Target, a cyanovirin-N domain-containing protein from Cordycipitaceae (the sequence may be one domain of it): MYAPVVAAVTLLATGAVAQGLTYDTFDDRCKYLNVLGSGKKGQTAITAACLDDAGKRWQTTLNLNLCIGNDAGKLAWQDNGNFDQTCRPCTIGQLDNGPARNLGLKCNCLPAPNAVPKYTDLAVSPNNSDALGVKLVDGRFVCGSHQGDKVERN

Starting binder, a 94-residue minibinder: SFLEILKELEKLSDEELEELIEDYEDFGVEDLSEEEFEIIMKIIMEVIKNGGGKAIDNEEDFVTFVNFIMESRGFKASPESIKRIVEALLKKVQ

Everything said below about structure and binding comes from a prediction model; none of it has been measured in a laboratory.

## Trial 1: K54R + E71M

Two mutations are made together in the starting design, K54R in a loop of the binder and E71M in its fourth helix. The pair is a poorer predicted binder, so the starting design remains the baseline. K54R keeps a positive charge and makes the side chain bulkier, while E71M replaces a negative charge with a greasy, neutral side chain. Neither the baseline nor the variant settles into a pose the model trusts, so no contacts explain the drop, and the two mutations cannot be told apart.

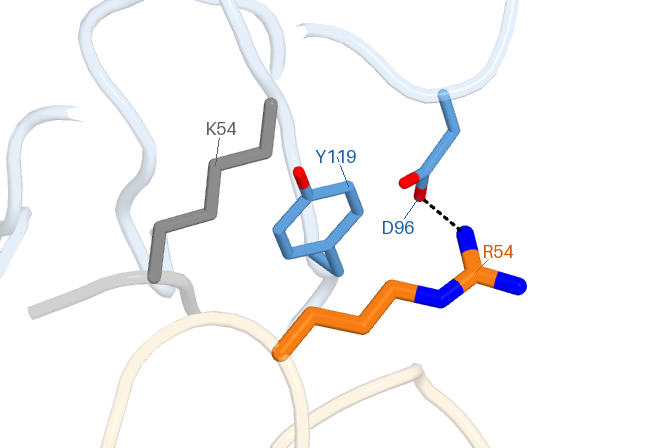
K54R in close-up, with the old side chain in gray, the new one in orange and the target's Asp96 and Tyr119 in blue. The close-ups each come from a single predicted structure, whose polar contacts are dashed; only those that persist from model to model count as bonds in the text.

## Trial 2: F68Y

Position 68 lies on the binder's fourth helix, and F68Y adds a hydroxyl group to its aromatic ring. The modelled interaction gets weaker, and the baseline is unchanged. The ring itself is kept, so the chemical difference is a small gain in polarity and size. With no reliable pose before or after, the model does not show what that hydroxyl would meet on the target.

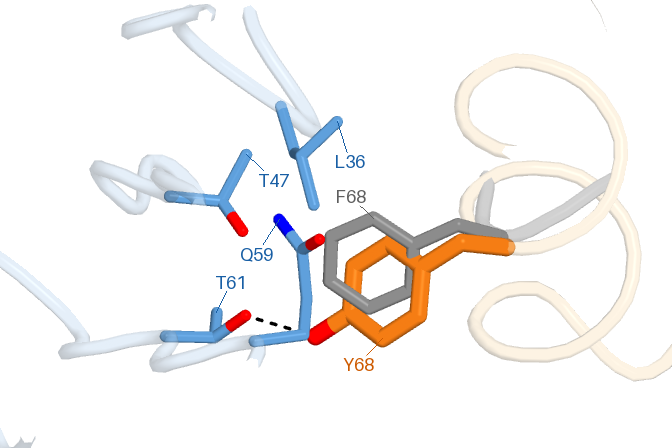
F68Y in close-up, with the target's Leu36, Thr47, Gln59 and Thr61.

## Trial 3: F68E

The same helix position now takes F68E, which trades a large aromatic side chain for a negatively charged one. The predicted binding stays about the same, and the baseline is kept. A swap this drastic would normally matter at a buried contact. Here neither version has a dependable pose, so the result says little about what position 68 does once the binder is docked.

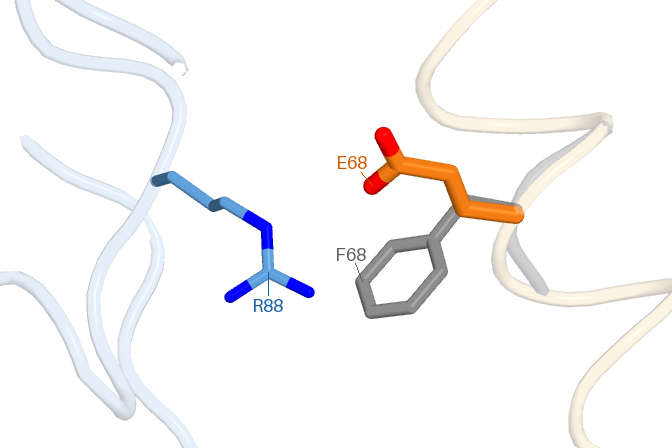
F68E in close-up, with the target's Arg88.

## Trial 4: E60Y

E60Y, near the start of the fourth helix, replaces a negative charge with a bulky aromatic ring. The modelled interface neither improves nor deteriorates noticeably, and the baseline stands. A tyrosine can offer both a greasy surface and a polar hydroxyl, but only if it faces the target. No trustworthy contact is predicted for either residue, so the contacts give no reason for the result.

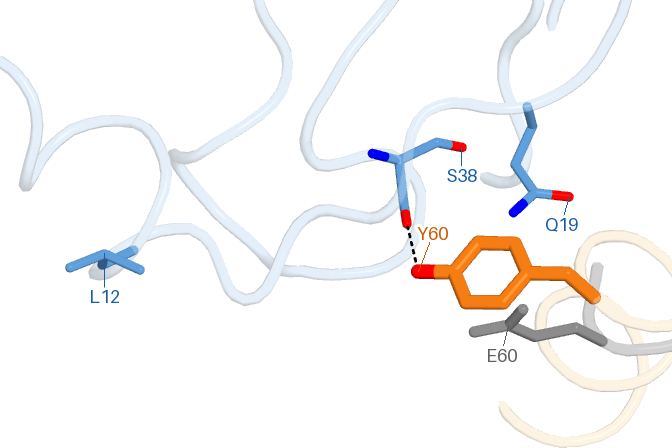
E60Y in close-up, with the target's Leu12, Gln19 and Ser38.

## Trial 5: F68I

F68I keeps position 68 greasy but exchanges the flat ring for a smaller, branched side chain. This is a poorer predicted binder, and the baseline does not change. Hydrophobic character alone may not be enough here; the size or aromaticity of phenylalanine may count as well. That is only an inference, because the model commits to no pose on either side of the mutation.

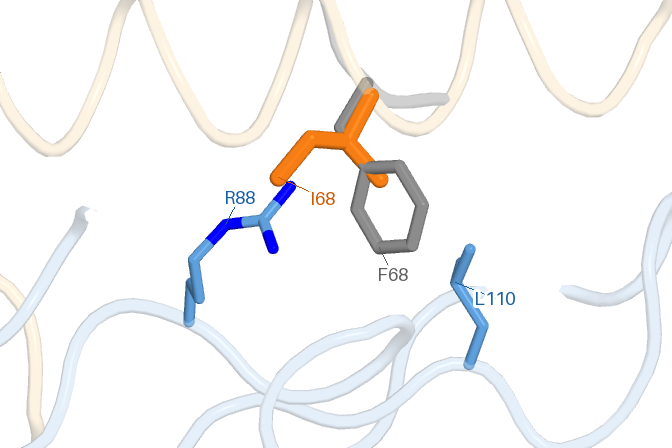
F68I in close-up, with the target's Arg88 and Leu110.

## Trial 6: G53A

Gly53 sits in the loop before the fourth helix, and G53A gives it a methyl side chain. The modelled interaction gets weaker, leaving the starting design as the baseline. The mutation adds very little bulk and no charge. Without a reliable pose, the contacts cannot say whether that methyl group crowds the target, disturbs the loop or does something else.

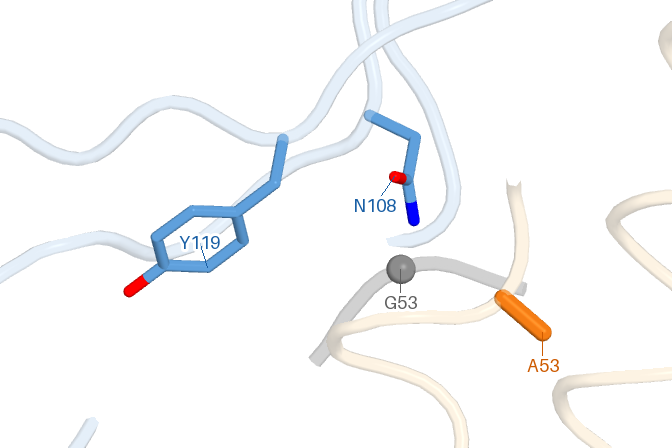
G53A in close-up, with the target's Asn108 and Tyr119.

## Trial 7: D57K

D57K falls in the same loop, just ahead of the fourth helix, and turns a short, negative side chain into a long, positive one. The variant is a better predicted binder and becomes the new baseline. It also has a confident pose, which the starting design lacks. In it, Lys57 lies against the target's Thr91, and its side chain hydrogen-bonds to the backbone of the target's Ile92. The greater length of lysine probably helps it reach this strand.

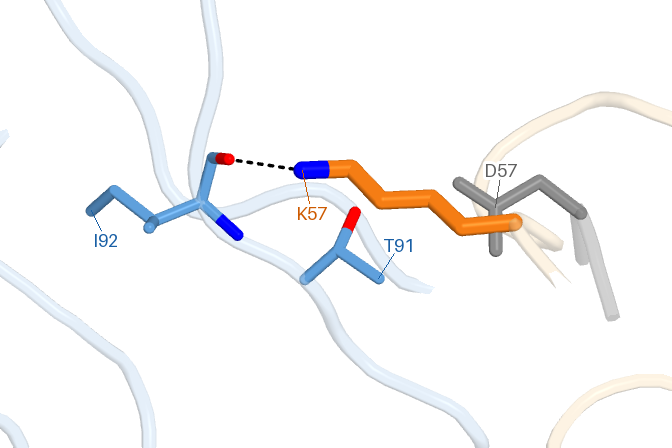
D57K in close-up, with the target's Thr91 and Ile92.

## Trial 8: T64D + F65V

Two neighbors on the fourth helix change together: T64D introduces a negative charge, and F65V shrinks an aromatic side chain. The modelled interface deteriorates sharply, and the D57K design remains the baseline. There, Thr64 touches the target's Pro89, while Phe65 covers Pro89, Asn108 and Pro117. With both mutations, the confident pose disappears along with these contacts. Losing greasy surface beside two prolines is a plausible cause, but the pair does not reveal which mutation does more harm.

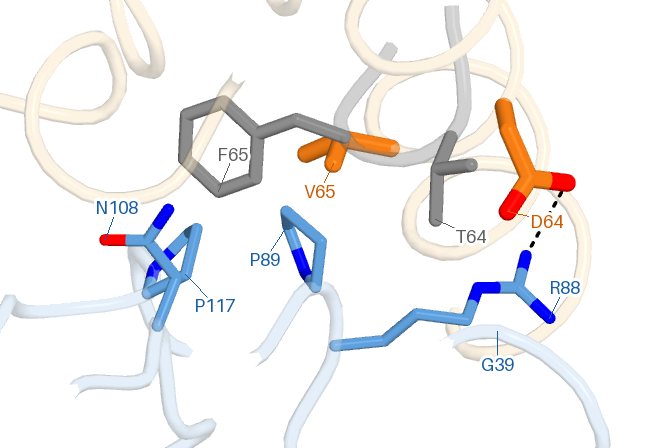
T64D + F65V in close-up, with the target's Gly39, Arg88, Pro89, Asn108 and Pro117.

## Trial 9: D61E

D61E, on the fourth helix, keeps the negative charge and lengthens the side chain by one carbon. It is a far poorer predicted binder, and the baseline is retained. In the baseline, Asp61 rests against the target's Pro89; with glutamate, no confident pose remains. Since the charge is the same, the extra length is the likelier problem, perhaps because there is little room beside the proline.

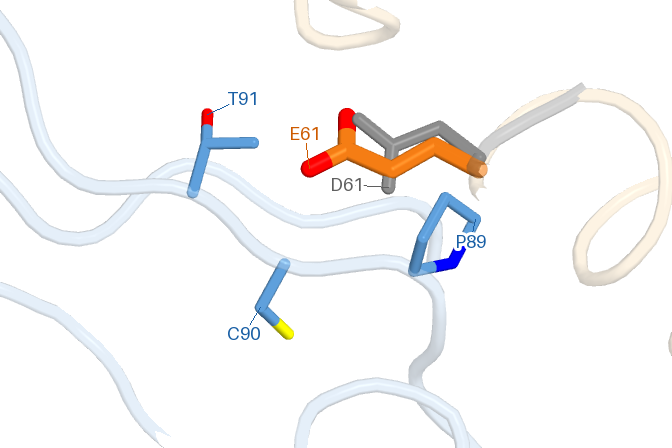
D61E in close-up, with the target's Pro89, Cys90 and Thr91.

## Trial 10: D61A + F68K

On the fourth helix, D61A removes a charge and F68K replaces an aromatic ring with a positively charged chain. Together they make the modelled interaction much weaker, so neither is carried forward. The baseline's Phe68 covers a broad patch of the target: Thr86, Cys87, Arg88, Leu110 and Pro117. Asp61 touches only Pro89. The variant has no dependable pose. A positive charge close to the target's Arg88 may be unfavorable, though the pair alone cannot assign the blame.

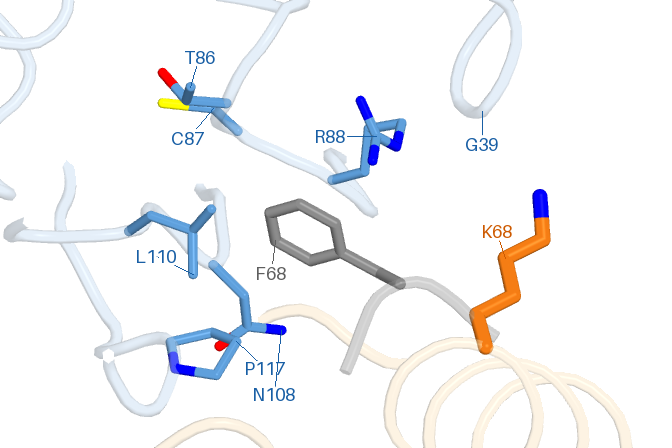
F68K in close-up, with the target's Gly39, Thr86, Cys87, Arg88, Asn108, Leu110 and Pro117.

## Trial 11: F68A

F68A cuts the side chain at position 68 down to a single methyl group. The result is a far poorer predicted binder, and the baseline holds. No charge is introduced this time, yet the confident pose is lost, and with it the contacts to Thr86, Cys87, Arg88, Leu110 and Pro117. The likely reason is size: alanine is too small to cover the patch that phenylalanine fills.

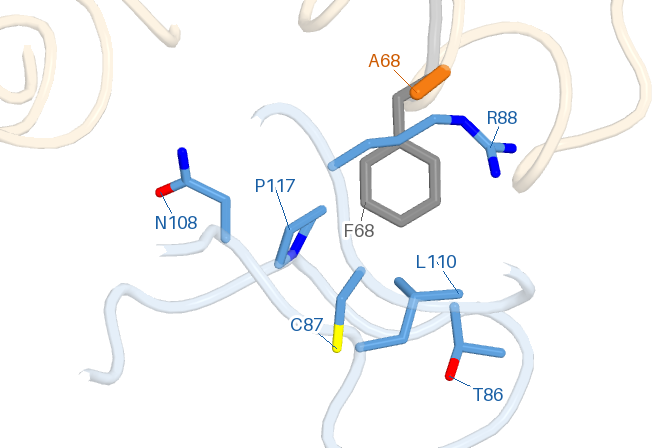
F68A in close-up, with the target's Thr86, Cys87, Arg88, Asn108, Leu110 and Pro117.

## Trial 12: A55I

In the loop, A55I enlarges a small greasy side chain into a branched one. The modelled interface deteriorates, and alanine stays in the baseline. Ala55 lies against the target's Lys106, Cys107 and Tyr119. Ile55 instead meets Pro89, Thr91, Lys106 and Asn108, but Lys57 then loses Thr91 and Asp61 loses Pro89. The larger side chain seems to take space its neighbors were using, so its own new contacts bring no net benefit.

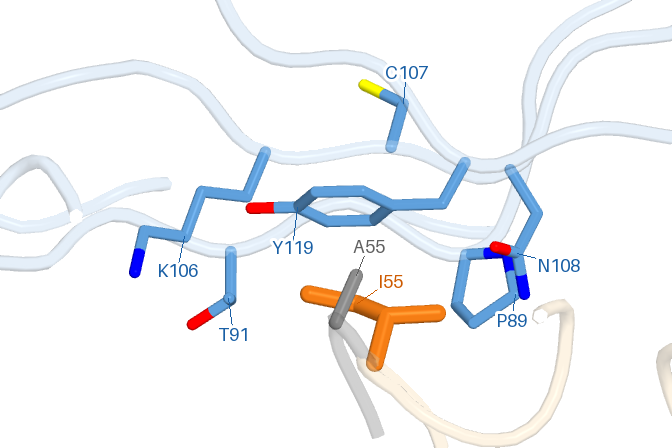
A55I in close-up, with the target's Pro89, Thr91, Lys106, Cys107, Asn108 and Tyr119.

## Trial 13: F68Y

F68Y returns, this time in the D57K baseline, where the surroundings of position 68 are defined. It is a far poorer predicted binder, and phenylalanine is kept. The contacts with Thr86, Cys87, Arg88, Leu110 and Pro117 vanish with the confident pose. Tyrosine retains the ring, so the added hydroxyl is the only chemical difference; this snug, largely greasy patch probably has no good place for it.

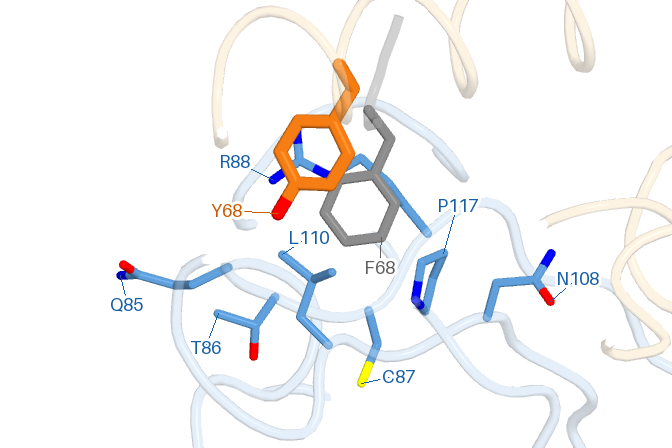
F68Y in close-up, with the target's Gln85, Thr86, Cys87, Arg88, Asn108, Leu110 and Pro117.

## Trial 14: D61A

D61A is now made alone, removing the negative charge and most of the side chain at position 61. The modelled interaction gets stronger, and D61A joins D57K in the new baseline. Ala61 keeps the contact with the target's Pro89. Elsewhere, the binder's Lys54 gains Asp96 and Ile56 gains Pro89, while Ala55 gives up Lys106. An uncharged side chain probably suits the proline better. The result also suggests that F68K caused the collapse in trial 10.

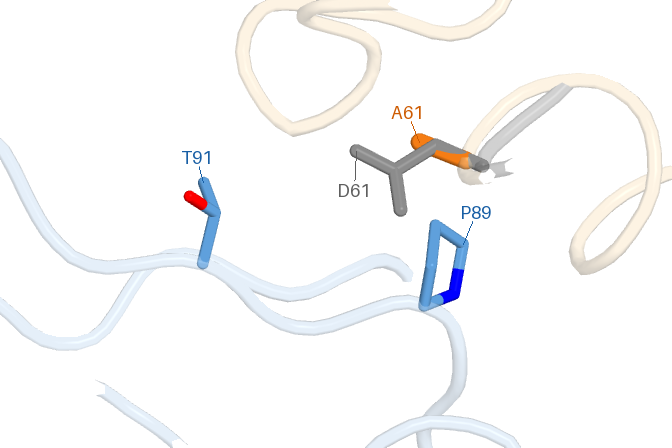
D61A in close-up, with the target's Pro89 and Thr91.

## Trial 15: K57F + S72T

K57F puts an aromatic ring in the loop, and S72T adds a methyl group on the fourth helix. The pair is a better predicted binder, and both mutations enter the baseline. Phe57 keeps the contact with Thr91 but no longer places a positive charge near the target's Lys106, a likely benefit. Thr72 now rests on Leu110, which Ser72 hardly reaches, and Thr64 gains Arg88. The two mutations are not tested separately, so the credit is shared.

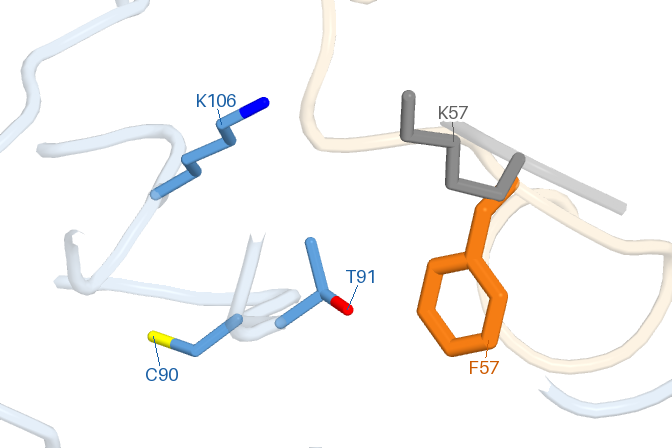
K57F in close-up, with the target's Cys90, Thr91 and Lys106.

## Trial 16: A61N

A61N gives position 61 a polar but uncharged side chain, close to the original aspartate in size. The modelled interface improves by a large margin, and the variant becomes the baseline. Asn61 still touches Pro89, so its own contact does not explain the gain. The wider change is on the third helix: Ile43 and Glu46 reach the target's Val116, and Val47 reaches Pro117. In exchange, Ile56 loses Pro89, Thr64 loses Arg88 and Phe65 loses Pro117.

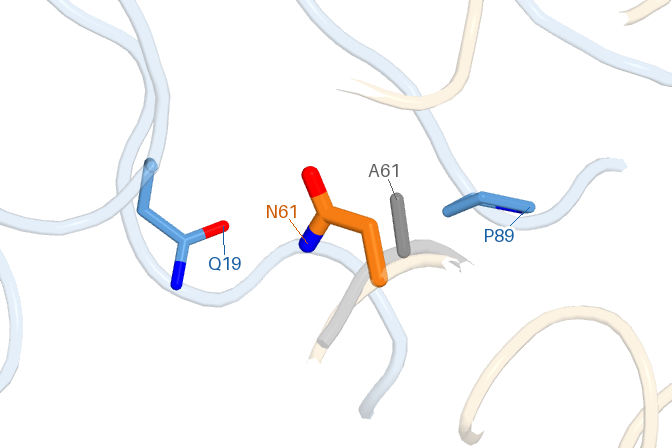
A61N in close-up, with the target's Gln19 and Pro89.

## What this target wants from a binder

The best design overall is the one from trial 16, which carries D57F, D61N and S72T and is a far better predicted binder than the starting design: SFLEILKELEKLSDEELEELIEDYEDFGVEDLSEEEFEIIMKIIMEVIKNGGGKAIFNEENFVTFVNFIMETRGFKASPESIKRIVEALLKKVQ

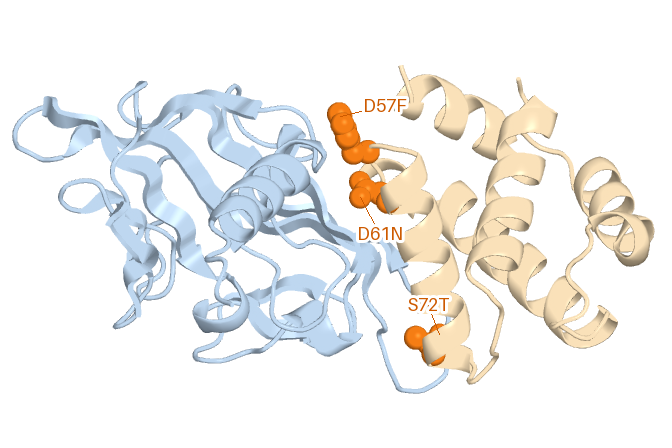
The whole final complex, with the target in pale blue, the binder in pale orange and the side chains that differ from the start as orange spheres.

The predictions favor a greasy core on the fourth helix, edged by charged and polar contacts. Position 68 matters most clearly. Phenylalanine covers Thr86, Cys87, Arg88, Leu110 and Pro117, and in the docked design tyrosine and alanine each abolish the confident pose. Lysine probably does too, though it was tried alongside D61A. Glutamate made no difference only where there was no pose to lose.

Position 61, against Pro89, favors a compact, uncharged side chain: asparagine over alanine, alanine over aspartate, with the longer glutamate worse still. Thr64 and Phe65 also meet Pro89, and changing both is costly.

In the loop, position 57 favors reach over a short negative charge. Lysine improves on aspartate, and phenylalanine, tested with S72T, does better again, finally resting on Gln19, Gly20 and Leu21. Position 55 should stay small, and Gly53 is best left alone, though that evidence comes from a design without a pose.

Charges belong where they find partners: Lys54 with Asp96, and Glu71 with Lys41 and Arg88. The backbone of Gly52 also hydrogen-bonds to Asn108, and the side chain of Arg73 to the backbone of Asn114. On the third helix, Ile43, Glu46 and Val47 add contacts with Val116 and Pro117, but no mutation tests them.